The binder covered a patch of strands and loops, rich in lysine and arginine, on the PH domain of human Pleckstrin homology domain-containing family F member 2. It was an 86-residue helical minibinder that lay against this surface mainly through its second helix.

Target sequence: VLIGEGVLTKLCRKKPKARQFFLFNDILVYGNIVIQKKKYNKQHIIPLENVTIDSIKDEGDLRNGWLIKTPTKSFAVYAATATEKSEWMNHINKCVT

Starting binder: SRARIRREFRRLLIPILRAGIRYLRDIRRNGRKDEYLKDEVDDLVNNADYRYGGGPEERRILNRVNRAIDRIDIRELERMLRRALQ

The predicted pose of the binder on its target:
Amino acid sequence: VLIGEGVLTKLCRKKPKARQFFLFNDILVYGNIVIQKKKYNKQHIIPLENVTIDSIKDEGDLRNGWLIKTPTKSFAVYAATATEKSEWMNHINKCVT
Amino acid sequence: SRARIRREFRRLLIPILRAGIRYLRDIRRNGRKDEYLKDEVDDLVNNADYRYGGGPEERRILNRVNRAIDRIDIRELERMLRRALQ
Repeated sequence: VLIGEGVLTKLCRKKPKARQFFLFNDILVYGNIVIQKKKYNKQHIIPLENVTIDSIKDEGDLRNGWLIKTPTKSFAVYAATATEKSEWMNHINKCVT
Repeated sequence: SRARIRREFRRLLIPILRAGIRYLRDIRRNGRKDEYLKDEVDDLVNNADYRYGGGPEERRILNRVNRAIDRIDIRELERMLRRALQ
């Protein structure tokens, strides 16, 4: 079941990039924004099992961020507003509990 | 213990090296940097760096990986993978 979707800034080894995210009850999906949405093999799928998140302090232009941690992958994402950050984190926390 | 940390880091390192080799081979074949393959490598490396990057041995290895990726040095990643699989 789709819980929410939106664009977040993802930090790619010190280079911020915009990515489209989709949160379902059991997976988190992300990929390129302007690519053809029909290319499912071009999107990353993260099972929410064993996912944890931690808030990140605002630093310069990187604001409203949190760290997504999985057993194999980890990365920071940043929302446009503090409200959006809180909503994303609350929804993710509900799915992983 | 150092032995446990080395084993756990090796388990993270092998997928990094495989993803890196695939990413670099794709660059050589297609002449451009595929963002999907790059994300795979970046996200795996970032996790290993987060979990083990504070160790000097692990830091040196991750630095070698990053340099090899930056230089598109497929042979270096292949050497590292062969050693990690021993």

All structures and effects on binding were computed, and none was measured. Each trial altered the incumbent, meaning the best binder so far, and was compared with it.

## Trial 1: Tyr50Asp

Tyr50Asp, in helix 2, was predicted to bind worse. The tyrosine had packed against target Leu67 and Lys69. Aspartate instead hydrogen-bonded to target Ser74, while binder Asn47 lost its bond to that serine. The new polar contact apparently could not make up for the nonpolar packing, and the starting design stayed.

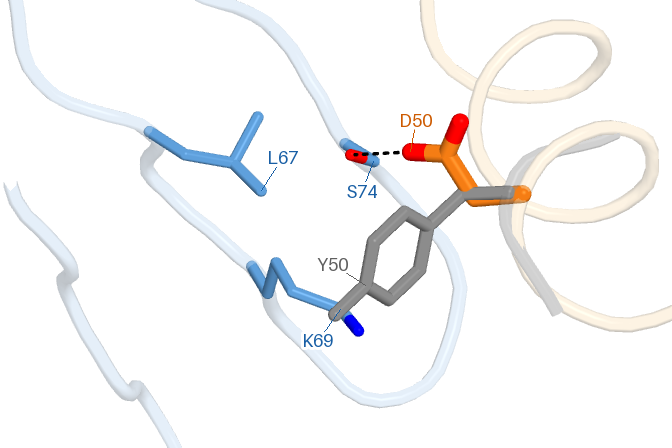
Tyr50Asp beside target Leu67, Lys69 and Ser74, with the old side chain gray, the new one orange and target residues blue. In every panel, a dashed line is a polar contact in that particular model; the description keeps to bonds found in a majority of the models.

## Trial 2: Lys38Glu

Lys38Glu was predicted to boost binding and became the incumbent. This helix 2 lysine had sat near the like charge of target Arg13. Glutamate formed a salt bridge with target Lys17, which binder Glu35 relinquished. Since that bridge merely changed hands, relief of repulsion may have supplied much of the gain.

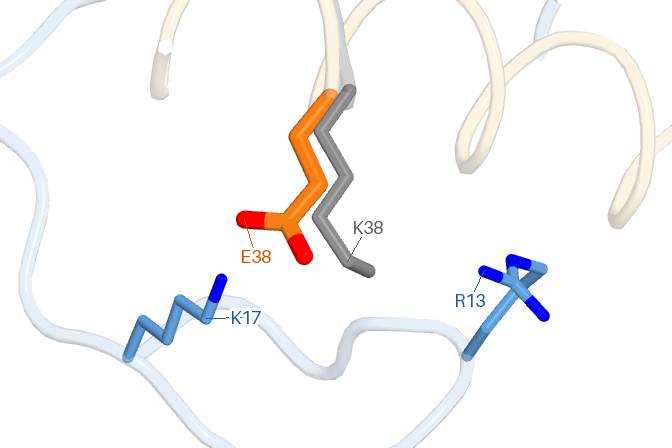
Lys38Glu with target Arg13 and Lys17.

## Trial 3: Asn47Gln

Asn47Gln came out far behind in the prediction and was dropped. From helix 2, asparagine had hydrogen-bonded to the backbone of target Pro71 and Thr72, and to target Ser74. Glutamine kept only the Pro71 bond, and neighboring binder residues Leu44 and Asn46 also lost contacts. An extra methylene probably carried the amide out of position.

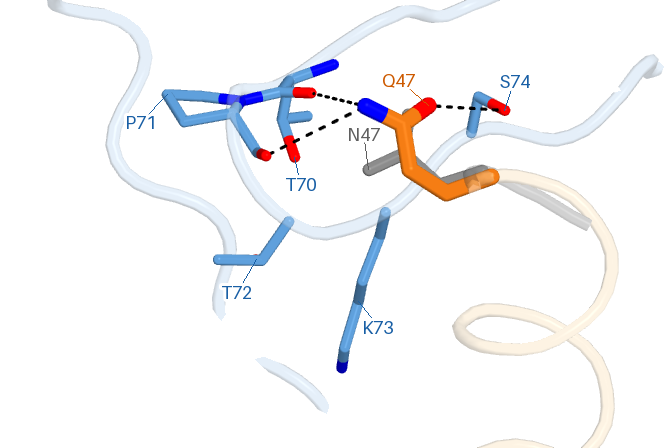
Asn47Gln beside target residues Thr70 through Ser74.

## Trial 4: Arg22Gln and Tyr50Asn

With Arg22Gln and Tyr50Asn, the design was predicted to bind more weakly, so neither was kept. Binder position 22, in helix 1, had no lasting target contact in either form. Asn50 traded packing on target Leu67 and Lys69 for a hydrogen bond to target Ser74. The resemblance to trial 1 suggested position 50 as the cause, although the pairing prevented a firm assignment.

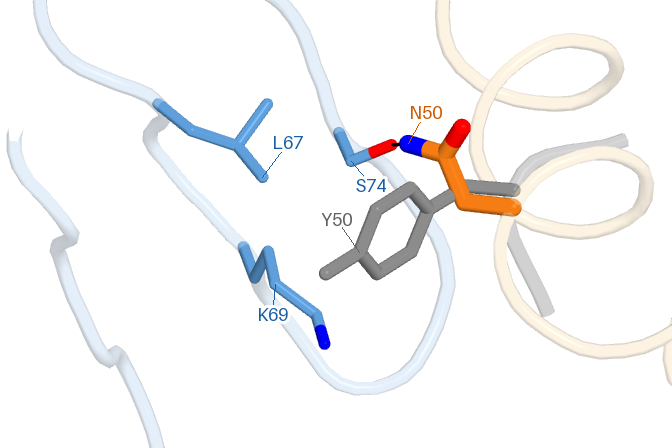
Tyr50Asn with target Leu67, Lys69 and Ser74.

## Trial 5: Tyr36Arg and Asn46Asp

Tyr36Arg and Asn46Asp, both in helix 2, were together expected to hurt and were discarded. Tyrosine had rested on target Lys42, Gln43 and His44, whereas arginine packed only on His44. Binder position 46 switched its hydrogen bond from the backbone of target Ser74 to that of target Arg13. Binder Asp42 gained a salt bridge with target Lys17, but binder Asp39 lost one with target Lys10. Neither substitution could be singled out.

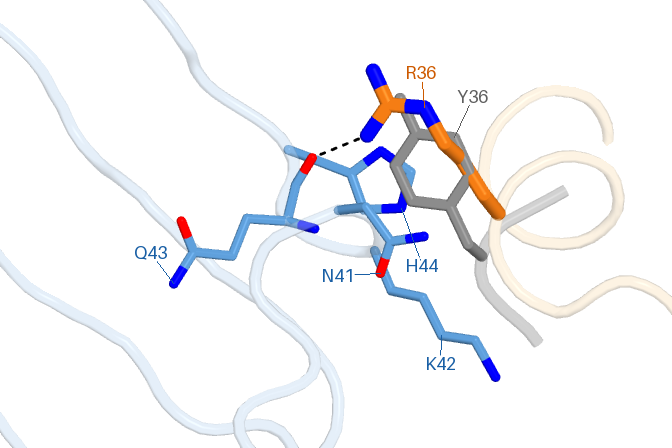
Tyr36Arg beside target Asn41, Lys42, Gln43 and His44.

## Trial 6: Tyr36Met

Tyr36Met was predicted to diminish binding greatly, leaving the incumbent in place. Methionine still packed on target Lys42 and His44, reached target Arg19, Gly31 and Asn32, and made a backbone hydrogen bond with His44. However, it left target Gln43, and binder Glu40 stopped packing on His44. A flexible chain with wider reach seemed a poor replacement for a flat ring.

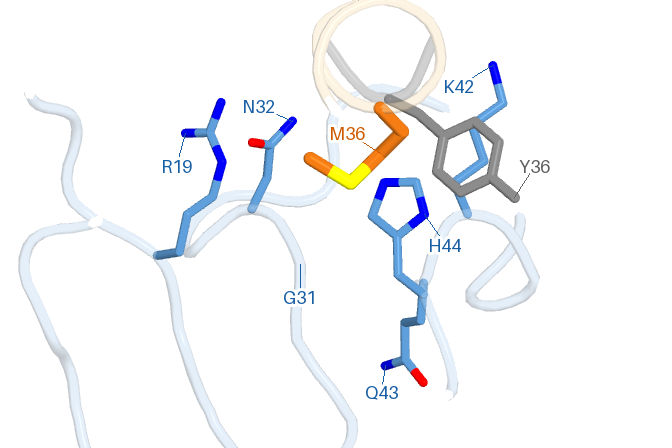
Tyr36Met among target Arg19, Gly31, Asn32, Lys42, Gln43 and His44.

## Trial 7: Tyr36Arg

Alone, Tyr36Arg was predicted to bind far worse and was rejected. Arginine hydrogen-bonded with target Lys42 and His44 but gave up the ring's packing on target Gln43 and His44. It also brought positive charge to an already basic surface. The loss exceeded that in trial 5, hinting that Asn46Asp had cushioned it there.

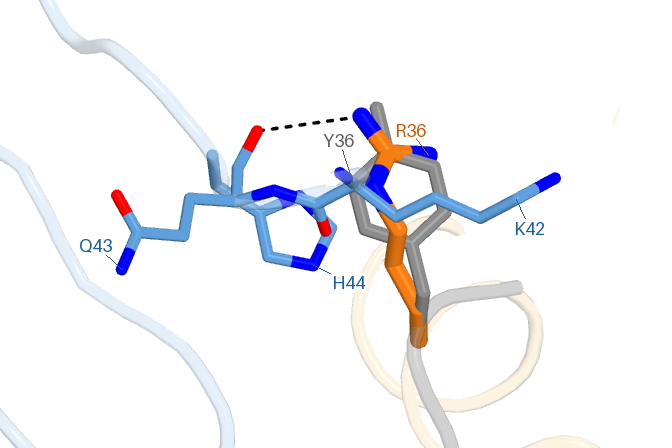
Tyr36Arg with target Lys42, Gln43 and His44.

## Trial 8: Asp39Ala

A design carrying Asp39Ala was predicted to bind much more weakly and was set aside. This helix 2 aspartate had formed salt bridges with target Lys10 and Arg19. Alanine retained only the packing on target His44, and binder Leu44 and Asn46 lost contacts too. The carboxylate appeared to anchor the helix to the basic strands.

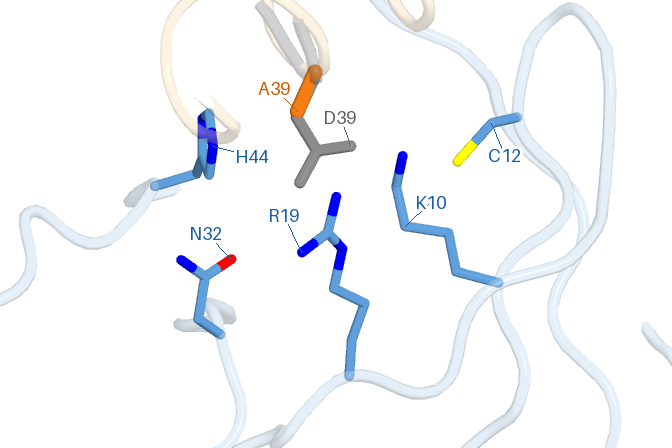
Asp39Ala among target Lys10, Cys12, Arg19, Asn32 and His44.

## Trial 9: Tyr50Ile

Tyr50Ile came out ahead in the prediction and joined Lys38Glu in the incumbent. Isoleucine kept the packing on target Leu67 but not on target Lys69, whose like charge now lay near binder Arg51. These contacts did not explain the gain, though a compact hydrophobic side chain may have fitted the leucine better.

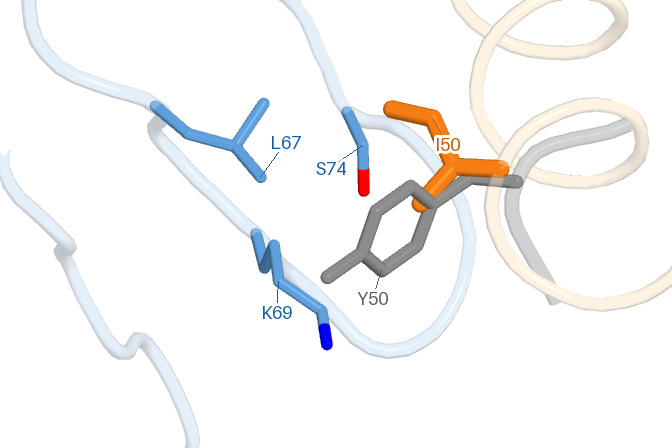
Tyr50Ile with target Leu67, Lys69 and Ser74.

## Trial 10: Asp26Ser

Asp26Ser left predicted binding about the same and was not adopted. Neither side chain at this helix 1 position made steady contact with the target, so the lost charge probably mattered little.

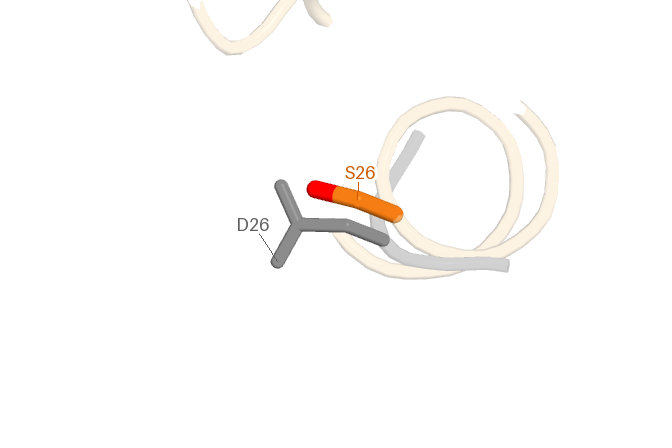
Asp26Ser, with no target residue near enough to draw.

## Trial 11: Leu44His and Asn47Trp

The pair Leu44His and Asn47Trp was expected to hurt badly, and the incumbent stood. Binder position 44, in helix 2, kept its packing on target Lys73 but left target Thr72. Tryptophan spread over target Lys69 and Pro71 through Ser74, yet lacked asparagine's hydrogen bonds to Thr72 and Ser74. Binder Arg51 also lost its bond to the backbone of target Thr70. Bulk seemed unable to replace these bonds, though either substitution could have contributed.

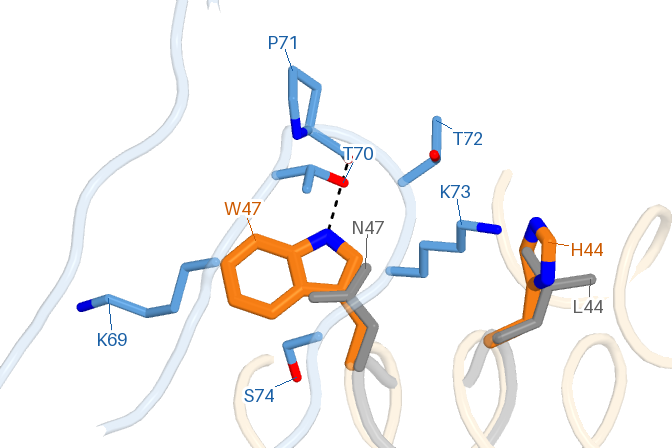
Asn47Trp and Leu44His beside target residues Lys69 through Ser74.

## Trial 12: Arg59Lys

The prediction for Arg59Lys was essentially unchanged, so arginine stayed. The substitution preserved the charge at a helix 3 position where neither residue consistently touched the target.

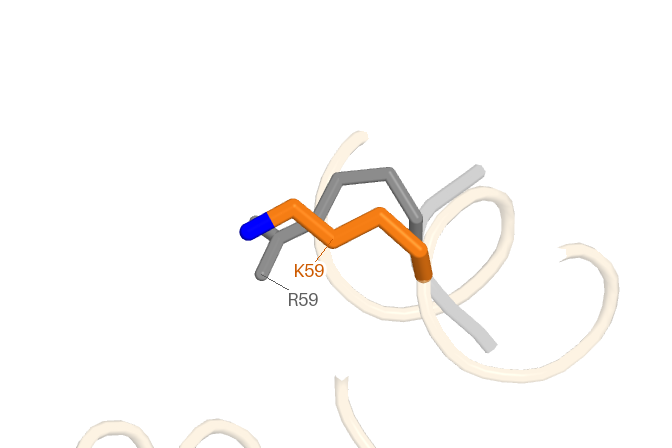
Arg59Lys, with no target residue within drawing range.

## Trial 13: Tyr36Arg

Tyr36Arg, now in the design containing Ile50, was predicted to bind far more weakly and was not kept. Arginine packed on target Lys42 and His44 and made a backbone hydrogen bond with the latter. As in trial 7, contact with target Gln43 vanished, along with the packing of binder Glu40 on His44. This strengthened the case for the ring.

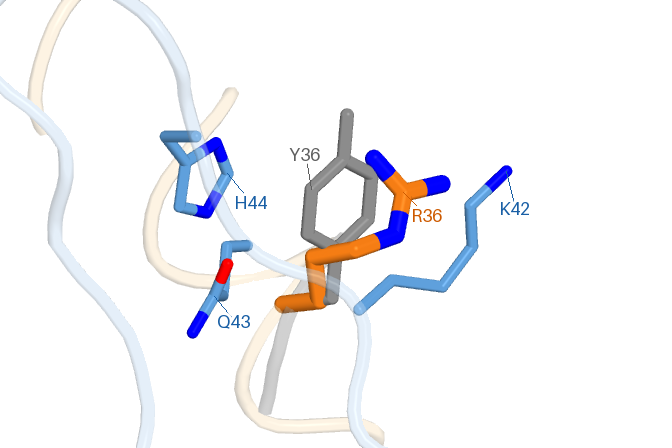
Tyr36Arg next to target Lys42, Gln43 and His44.

## Trial 14: Ile50Asp

Ile50Asp was predicted to diminish binding sharply, so isoleucine remained. Aspartate abandoned target Leu67 and hydrogen-bonded to target Ser74, while binder Asn47 lost its own bond to that serine. A short polar residue here seemed both to forfeit hydrophobic packing and to compete with its neighbor.

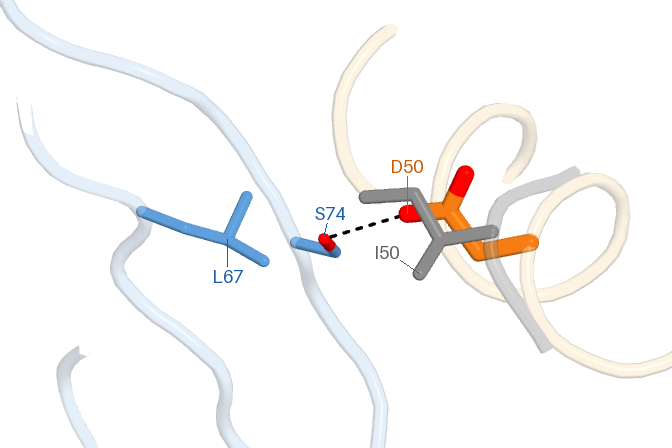
Ile50Asp with target Leu67 and Ser74.

## Trial 15: Leu44Ser and Ile72Gly

Together, Leu44Ser and Ile72Gly were predicted to bind more tightly, and both entered the incumbent. Leucine had packed on target Thr72 and Lys73, whereas serine only grazed Thr72. Binder position 72, in a loop, had no persistent target contact before or after. Binder Asp43 gained packing on target Lys10, perhaps because the helix settled differently, but the contacts offered no clear explanation and neither substitution was tested alone.

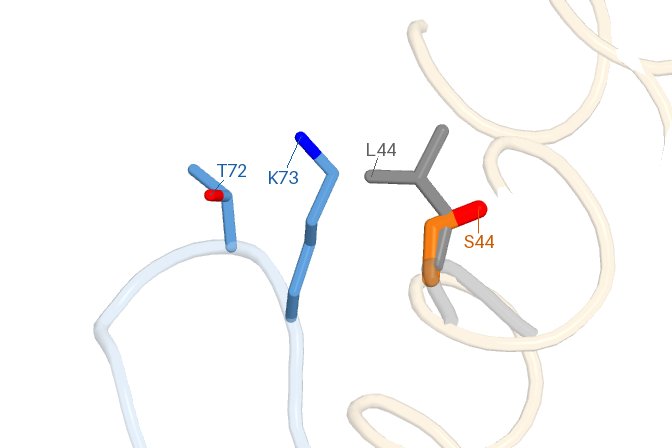
Leu44Ser beside target Thr72 and Lys73.

## Trial 16: Asn47Glu

Asn47Glu fell far behind in the prediction and was discarded. Glutamate formed a salt bridge with target Lys69 and still bonded to target Ser74, but lost asparagine's hydrogen bonds to the backbone of target Pro71 and Thr72. Binder Arg51 also let go of target Thr70. Unlike an amide, a carboxylate cannot donate hydrogen bonds, and charge attraction apparently did not compensate.

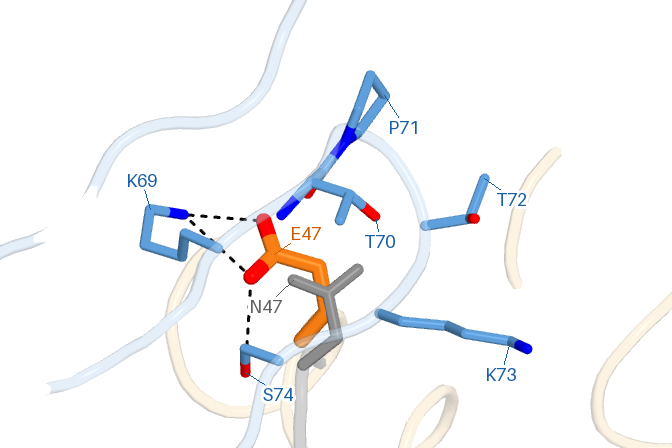
Asn47Glu beside target residues Lys69 through Ser74.

## What the predictions favored

The best design carried Lys38Glu, Leu44Ser, Tyr50Ile and Ile72Gly. It was predicted to bind far better than the start, with a confidently modelled interface.

Final binder: SRARIRREFRRLLIPILRAGIRYLRDIRRNGRKDEYLEDEVDDSVNNADIRYGGGPEERRILNRVNRAIDRGDIRELERMLRRALQ

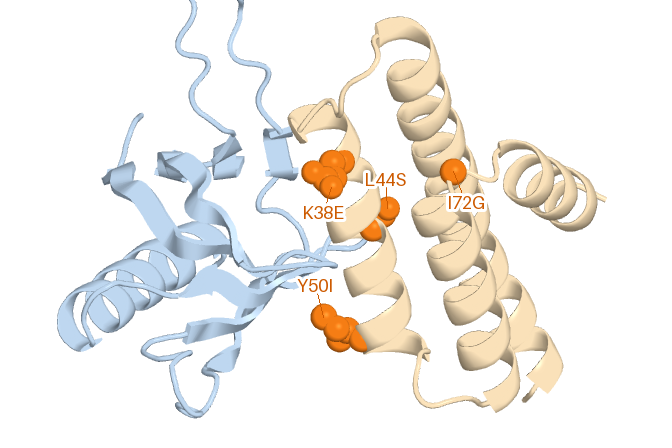
The final complex, with the target pale blue, the binder pale orange and side chains that differ from the start as orange spheres.

The predictions favored an acidic face on helix 2. Binder Asp39 bridged target Lys10 and Arg19, and Glu38 paired with target Lys17. Binder Glu35, Glu40, Asp42 and Asp43 made salt bridges with target Arg19, Lys73, Arg13 and Lys10, respectively, though these positions were never varied. Helix 3 added contacts around target Arg13 and Lys14.

Shape appeared to matter as much as charge. The predictions preferred tyrosine at binder position 36, lying on target Lys42 through His44, and the short amide of Asn47, bonded to the backbone of target Pro71 and Thr72. Binder position 50 did best with a compact hydrophobe against target Leu67. Position 44 accepted a small serine, at least alongside Gly72.

The choices to avoid, by these predictions, were lysine at binder position 38, loss of the acid at 39, arginine or methionine at 36, longer side chains at 47 and short polar ones at 50. New contacts at 36, 47 and 50 did not seem to repay the loss of well-placed ones.